Substitutions in a minibinder against a Streptomyces recombinase catalytic domain

The surface that the binder covers is made largely of loops and adjoining helical segments, where positively charged arginines lie among small polar residues and nonpolar patches of proline and valine. It belongs to a resolvase/invertase-type recombinase catalytic domain-containing protein from Streptomyces. The binder, a 90-residue miniprotein, meets it with a four-stranded sheet and nearby loops. All structures and binding effects described here are computed predictions, not measurements.

Target sequence: MEPITERLPVNGPHVYGYLRRTSSKSRHAALADSLAEYCRQHELTLCGLFTEWGPVTEVRSPAFVGLLDVLALPDAYGVVLPARVHLGPKRIAVEREQQIAQTSARLIVVRSSHPRRGDTRPVDAGPHVRQRGGT

Starting binder sequence: SNPDEGEGQFEITVEGKTFLVSIIYWDGYIDIFLVNIDNPDEQYESSNLTEAMKKELIKYLEKNKEKYIEELGFVDEKQFEGLLDFIRAQ

The two are predicted to dock like this:
Amino acid sequence: MEPITERLPVNGPHVYGYLRRTSSKSRHAALADSLAEYCRQHELTLCGLFTEWGPVTEVRSPAFVGLLDVLALPDAYGVVLPARVHLGPKRIAVEREQQIAQTSARLIVVRSSHPRRGDTRPVDAGPHVRQRGGT
Amino acid sequence: SNPDEGEGQFEITVEGKTFLVSIIYWDGYIDIFLVNIDNPDEQYESSNLTEAMKKELIKYLEKNKEKYIEELGFVDEKQFEGLLDFIRAQ
């Protein structure tokens, strides 16, 4: 749990970020930066960032419980995440979305899947699973 | 549910150790994590899979292909074969 600011924001609804570790530390940092940039561009106040470091095998991990605690605050507007998969596998993500909804906070997904994104994916391959050769 | 986004989880045994596997798809990326369930400090990811781990991953996925196509939201066999090719290339 890493609050971005301890001061009351001047403008914008209060949101909290939630994301999972990725296989690359630099990609993880880039995702965190993209959440912050999204919040800046949409006049949201990013009050903290929760990172899920371990495998998601249960609904109430320490990171997710921490998120629920701040979303229960009266001034919490929502949670921002890069994609729904950051909430975990389907069986857990569904329950996590329900618990977020019970706080009355909004779920804001910054990046949607983009099945037709980009000039870099010719159709001749068939499969749409992308790979990262990230070193 | 979006077929280009999801997470599958399963267990495999590699050289006598049981690992929880997470395979995560998002934004055209695949992330793979293995965690020893009896010693969680022992973890592996896409970039440092051993040959034994790759073999057991492929074996499990091929044996459970229909389950994982349905559960992970793959549209067809070509997407599943892409996952296997990704693992082989690691």

Each design is built on the working design, meaning the best one so far, and is compared with it.

The first design carries Asp31Ser in strand 3, where the aspartate hydrogen-bonds to target Ser23 and forms a salt bridge with target Arg27. With Asp31Ser in place, predicted binding is weaker than for the starting design. Serine only grazes those residues, probably because it is too short and lacks the charge to engage them. The aspartate is retained.

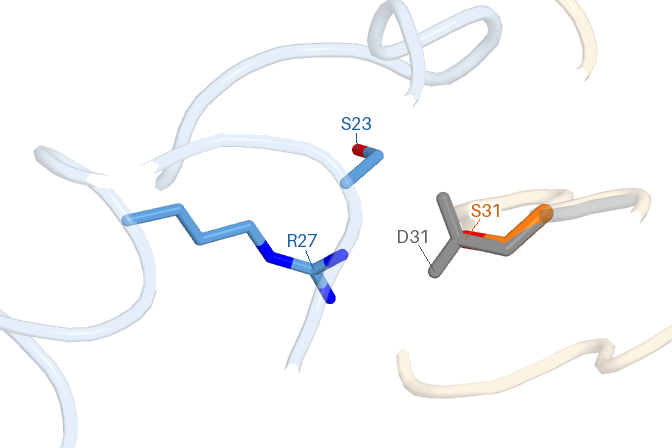
Asp31Ser beside target Ser23 and Arg27, with the old binder laid onto the new pose, the old side chain gray, the new one orange and target residues blue. Only one of the repeated predictions is pictured each time, with dashes for its possible hydrogen bonds; some don't hold up in repeat predictions, and the text doesn't count them.

Phe33Tyr adds a hydroxyl to a strand 3 ring that rests against target Arg21, Thr22 and Ser23. Predicted binding stays about level. Tyrosine hydrogen-bonds to the backbone of target Arg21 and meets Pro55, apparently exchanging one set of contacts for another of similar worth. It is not carried forward.

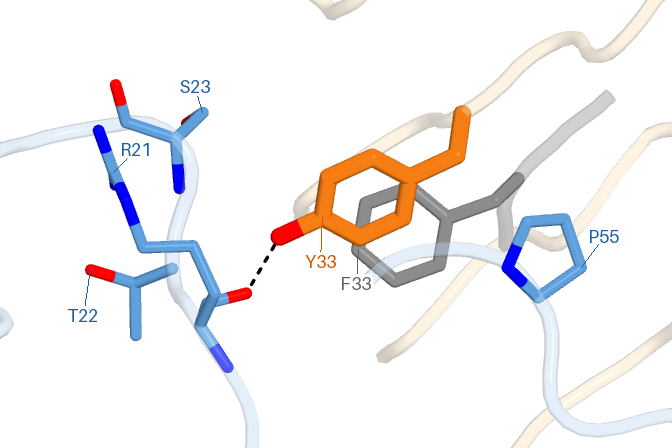
Phe33Tyr with target Arg21, Thr22, Ser23 and Pro55.

Glu5His and Phe33Pro together replace a loop glutamate lying against target Val85 and the same strand 3 phenylalanine. Adding the pair is expected to make binding far weaker. The variant cannot be placed reliably on the target, so its contacts are unknown. Proline lacks the backbone NH used in strand pairing and may disrupt the sheet, although the histidine could also contribute.

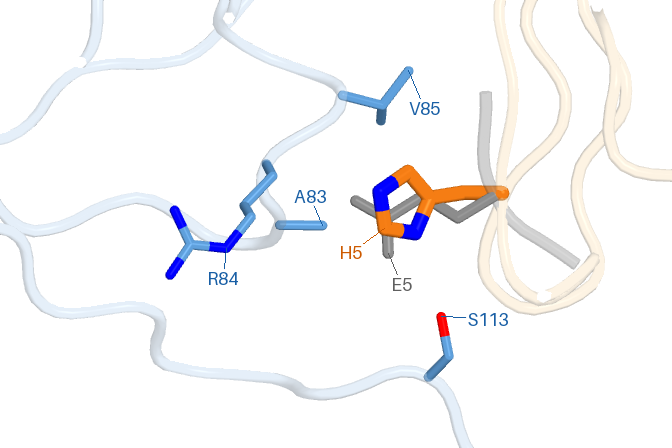
Glu5His, laid onto the earlier pose, with target Ala83, Arg84, Val85 and Ser113.

Glu7Ala shortens a strand 1 residue that forms a salt bridge with target Arg20 and contacts Pro89. The prediction is that binding is down. Alanine only skims target Val85 and the stretch from Gly88 to Lys90. Binder Ser22 gains a hydrogen bond to target Arg20 in the shifted pose, but this seems not to make up for the lost charge pair.

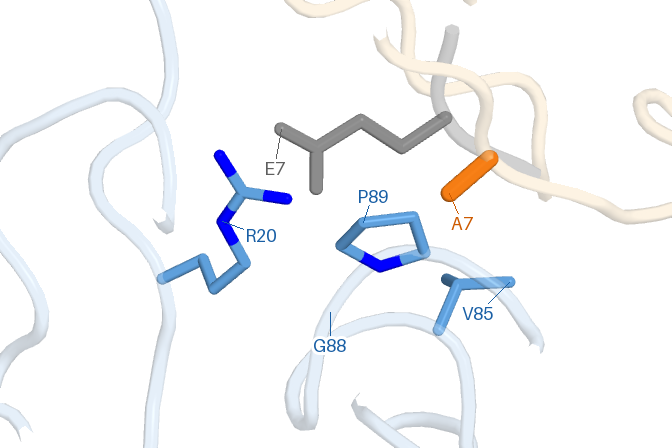
Glu7Ala with target Arg20, Val85, Gly88 and Pro89.

The next design combines Trp26Asp and Phe33Ile. The tryptophan, in strand 2, lies against target Arg27, Leu31, Pro82, Ala83, Val85 and Arg111, while the phenylalanine covers target Arg21 to Ser23. This variant is predicted to bind far more avidly, and it becomes the working design. Binder Asp26 forms salt bridges with target Arg27 and Arg111, hydrogen-bonds to His86 and, through its backbone, to Arg27, and still touches Val85. Binder Ile33 meets target Trp53, Gly54 and Pro55. The pose shifts, and binder Asp31 gives up its salt bridge to target Arg27. A carboxylate plausibly suits this arginine-flanked site better than a bulky indole, but the gain belongs to the two substitutions jointly.

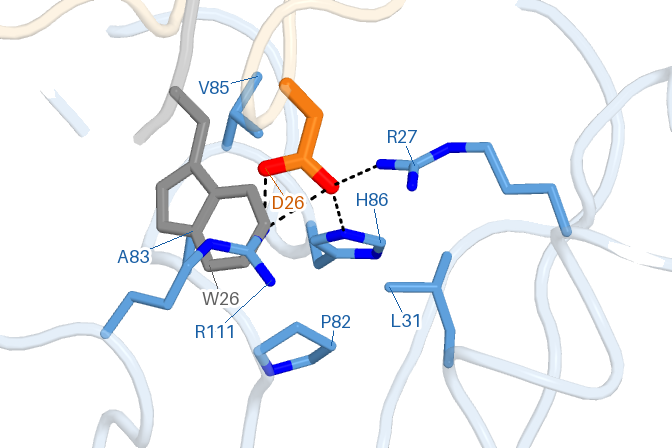
Trp26Asp with target Arg27, Leu31, Pro82, Ala83, Val85, His86 and Arg111.

Ile24Leu alters a strand 2 residue in marginal contact with target Arg20 and Val85. With leucine in place, modelled binding is weaker than for the working design. Leucine settles against target Val85, so the contacts do not explain the loss. One possibility is that the β-branched isoleucine better supports the strand.

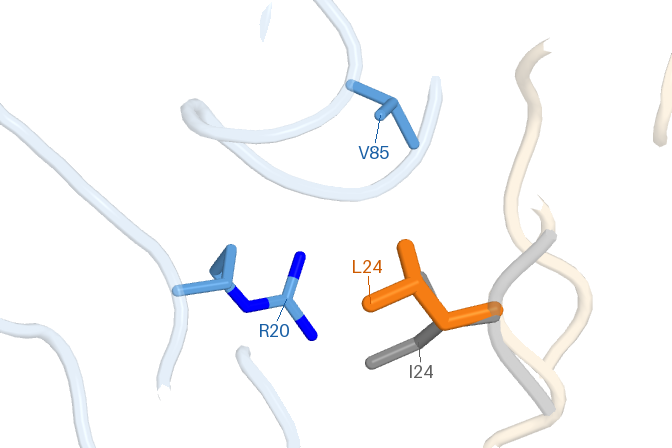
Ile24Leu with target Arg20 and Val85.

Glu7Pro and Asp31Glu change two acidic positions. Binder Glu7 pairs with target Arg20 and touches Pro89, and binder Asp31 now contacts target Thr22 and hydrogen-bonds to the side chain and backbone of Ser23. Predicted binding goes down sharply. No dependable pose emerges. Proline removes a charge and may distort strand 1, and glutamate may be too long for the serine contacts, but their effects cannot be separated.

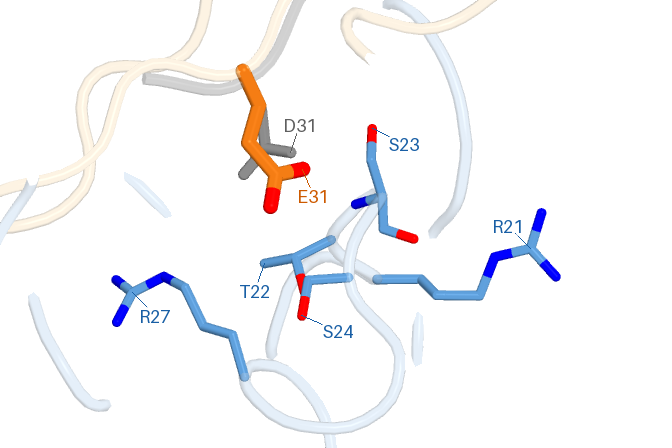
Asp31Glu, laid onto the earlier pose, with target Arg21, Thr22, Ser23, Ser24 and Arg27.

Asp26Trp with Gly82Ser restores the original tryptophan in place of the aspartate bridging target Arg27 and Arg111, and changes a helix 2 glycine that brushes target Val129. These substitutions are expected to make binding much weaker. Tryptophan contacts target Leu31, Ala83 and Val85 without the aspartate's polar bonds, and the serine has no lasting contact. Binder Glu5 and Asp31 also lose hydrogen bonds to the target backbone. Since binder Ile33 is still present, the result points to the importance of Asp26, although a cost from Gly82Ser is not excluded.

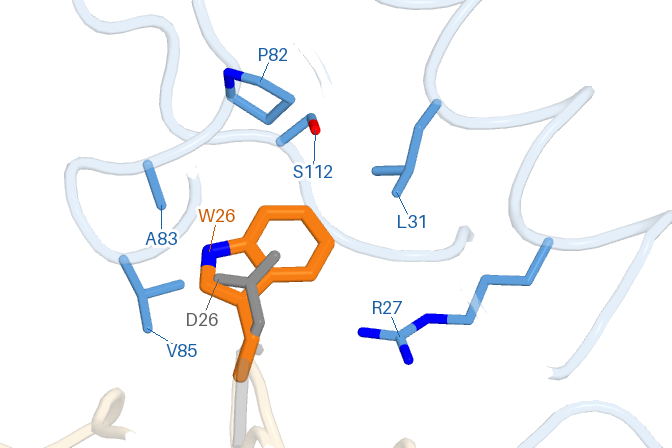
Asp26Trp, with the old binder laid onto the new pose, among target Arg27, Leu31, Pro82, Ala83, Val85 and Ser112.

Leu20Tyr and Asp27Leu replace a strand 2 leucine on target Pro55 and a loop aspartate salt-bridged to target Arg111. The computed call is that binding is far down. Tyrosine reaches target Pro55 and Thr57, while the new leucine stays against Arg111 but cannot pair with its charge. The missing salt bridge is a likely cause, though neither substitution is tested alone.

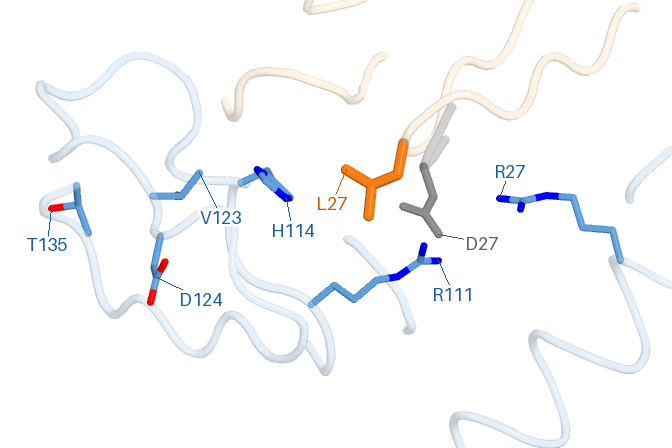
Asp27Leu with target Arg27, Arg111, His114, Val123, Asp124 and Thr135.

Gly28Leu puts a side chain on a loop glycine that lightly touches target Asp124, Gly126 and Arg130. The variant is predicted to bind far less avidly than the working design. Leucine finds no stable partner, and neighboring binder Asp27 loses its salt bridge to target Arg111. Glycine may allow a turn geometry that aims the adjacent aspartates at the target.

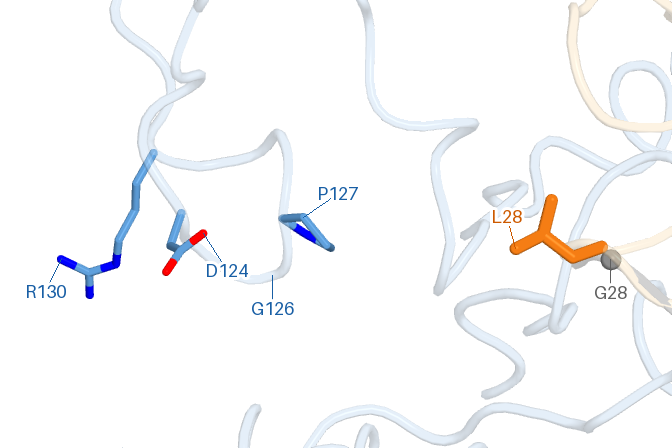
Gly28Leu with target Asp124, Gly126, Pro127 and Arg130.

Glu5Lys is paired with Leu83Tyr. The glutamate hydrogen-bonds to the backbone of target Arg84 and Val85, and the leucine, in helix 2, just reaches target Val129. The expected effect is a much looser hold on the target. Lysine keeps only a glancing contact with target Val85, tyrosine has no persistent one, and binder Asp27 loses its salt bridge to target Arg111. Reversing a charge near a basic surface is probably unfavorable, and the tyrosine might also disturb the binder's own packing.

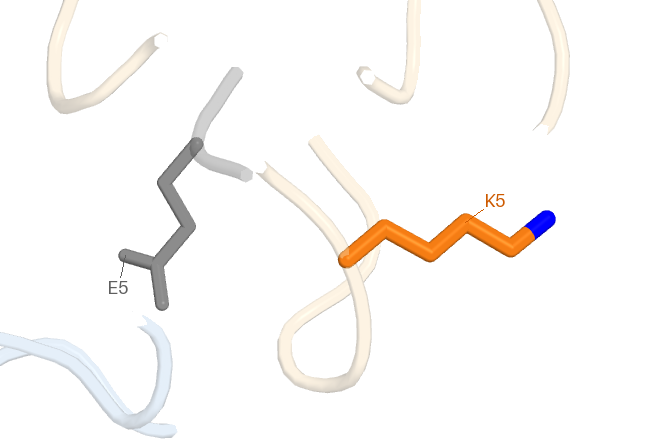
Glu5Lys, with the old binder laid onto the new pose and no target residue near enough to draw.

Ile30Phe enlarges a strand 3 residue that contacts target Val129. With phenylalanine in place, predicted binding is about the same as for the working design. The ring makes no consistent contact with the target, suggesting that the Val129 contact contributes little. Isoleucine stays.

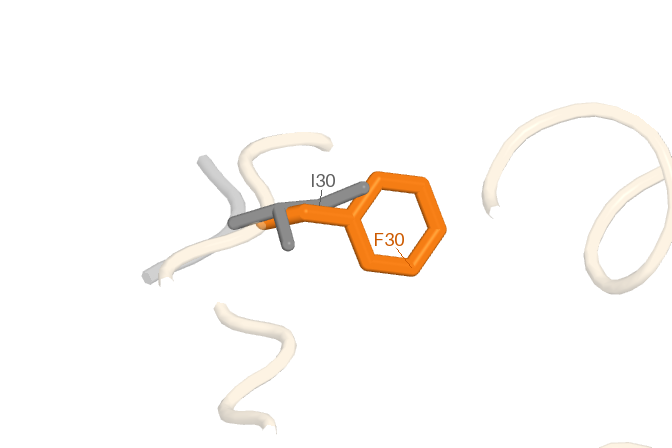
Ile30Phe, with the old binder laid onto the new pose and no target residue within drawing range.

Asp85Ser removes a helix 2 charge that has no regular partner on the target. Modelled binding essentially stays put. Serine is likewise unengaged, as would fit a position outside the interface, and it is not adopted.

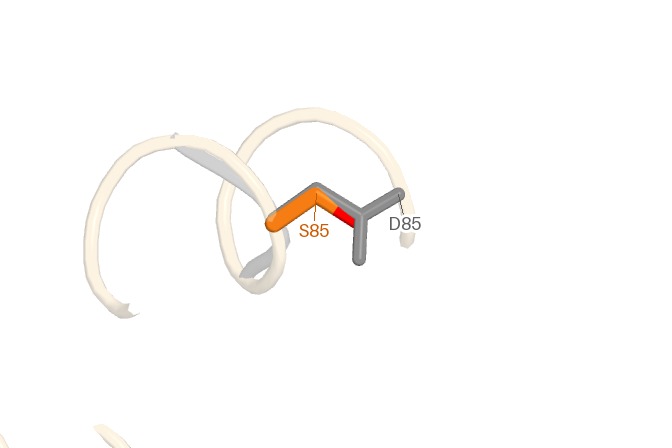
Asp85Ser, with the old binder laid onto the new pose and no target residue close enough to show.

Ile30Trp and Asp85Gln revisit those two positions, the first touching target Val129 and the second free of the target. Adding both is expected to make little difference to binding. Neither new side chain holds a target contact, although binder Glu5 gains one with target Ala83. Both positions appear tolerant, and the working design is unchanged.

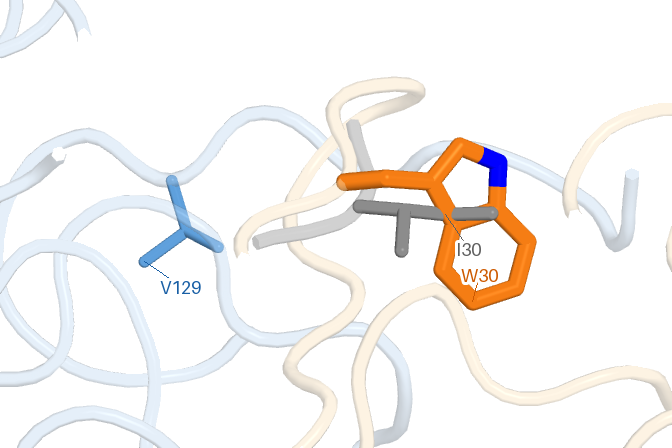
Ile30Trp with target Val129.

Ile24Glu and Val75Gln make two nonpolar residues polar. The isoleucine lies at the edge of contact with target Arg20 and Val85, and the valine is in a loop with no sustained target contact. The prediction has binding down by a wide margin. Glutamate rests on target Val85 without forming a salt bridge to Arg20, and glutamine remains unengaged. An unpaired charge against a nonpolar surface may be costly, and, like leucine earlier, glutamate lacks β-branching. Val75Gln could share responsibility.

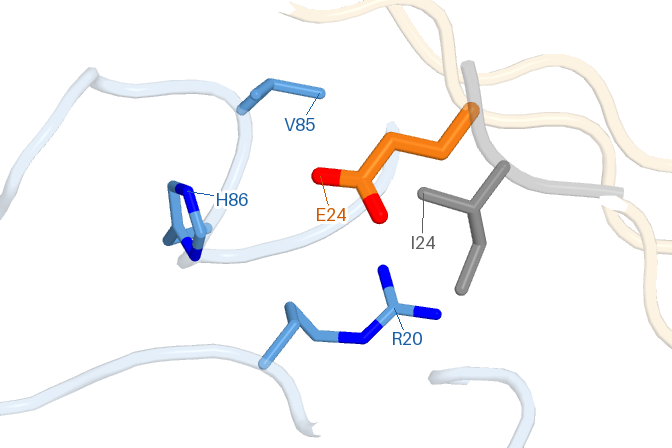
Ile24Glu with target Arg20, Val85 and His86.

Gln43Val changes a strand 4 glutamine that, in the working design, hydrogen-bonds to target Trp53. The variant is predicted to bind more avidly, and it becomes the new working design. Valine lies against the same tryptophan. A compact nonpolar side chain that favors strands may suit the indole better than a flexible amide whose hydrogen bond competes with water.

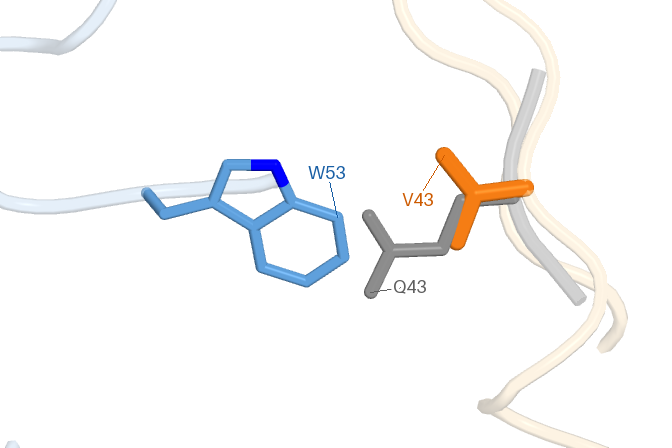
Gln43Val with target Trp53.

Ser1Tyr and Gln79Trp place aromatic rings at the binder's N terminus and in helix 2, where the old residues faintly touch target Lys90 and Asp124, respectively. The predicted effect is a looser hold. Tyrosine still only grazes target Lys90, tryptophan meets Gly126 and Pro127, and binder Glu7 loses contact with target Gly88. The added peripheral packing may come at the expense of the central fit, though neither substitution can be singled out.

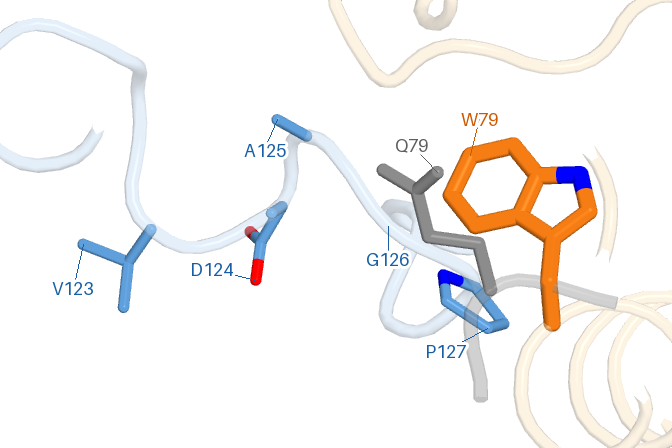
Gln79Trp with target Val123, Asp124, Ala125, Gly126 and Pro127.

The best design overall carries Trp26Asp, Phe33Ile and Gln43Val. It is predicted to bind far better than the starting design, and its interface is modelled with confidence.

Final binder sequence: SNPDEGEGQFEITVEGKTFLVSIIYDDGYIDIILVNIDNPDEVYESSNLTEAMKKELIKYLEKNKEKYIEELGFVDEKQFEGLLDFIRAQ

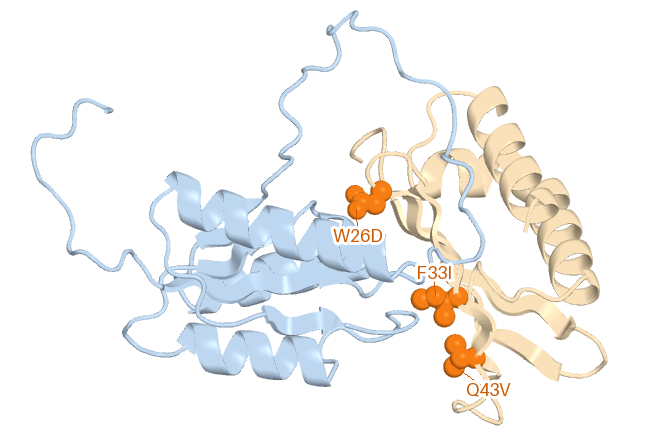
The whole final complex, with the target pale blue, the binder pale orange and side chains that differ from the start as orange spheres.

The predictions favor a binder that meets this target's arginines and polar loops with well-placed acidic side chains. Binder Asp26 bridges target Arg27 and Arg111, binder Glu7 pairs with target Arg20, and binder Glu45, which is never varied, pairs with target Arg21. Binder Asp31 hydrogen-bonds to target Ser23, and binder Glu5 to the backbone of target Arg84 and Val85. Aspartate also appears preferable at binder position 27, although in the final model it touches target Arg111 without a salt bridge. Single substitutions support the need for Glu7 and Asp31, whereas the evidence for positions 5, 26 and 27 comes from paired changes.

Alongside these acids, the models favor modest aliphatic side chains: binder Leu20, Ile33, Val35 and Val43 over the target loop from Trp53 to Pro55, and binder Ile24 against target Val85. Glycine is favored at binder position 28, while positions 30 and 85 tolerate the substitutions tried. On these predictions, the changes to avoid are removing or reversing interface charges, introducing an acid at position 24 where it finds no partner, putting proline in the strands, and adding bulk at positions 26 and 28 or aromatic rings at the periphery merely to gain contact.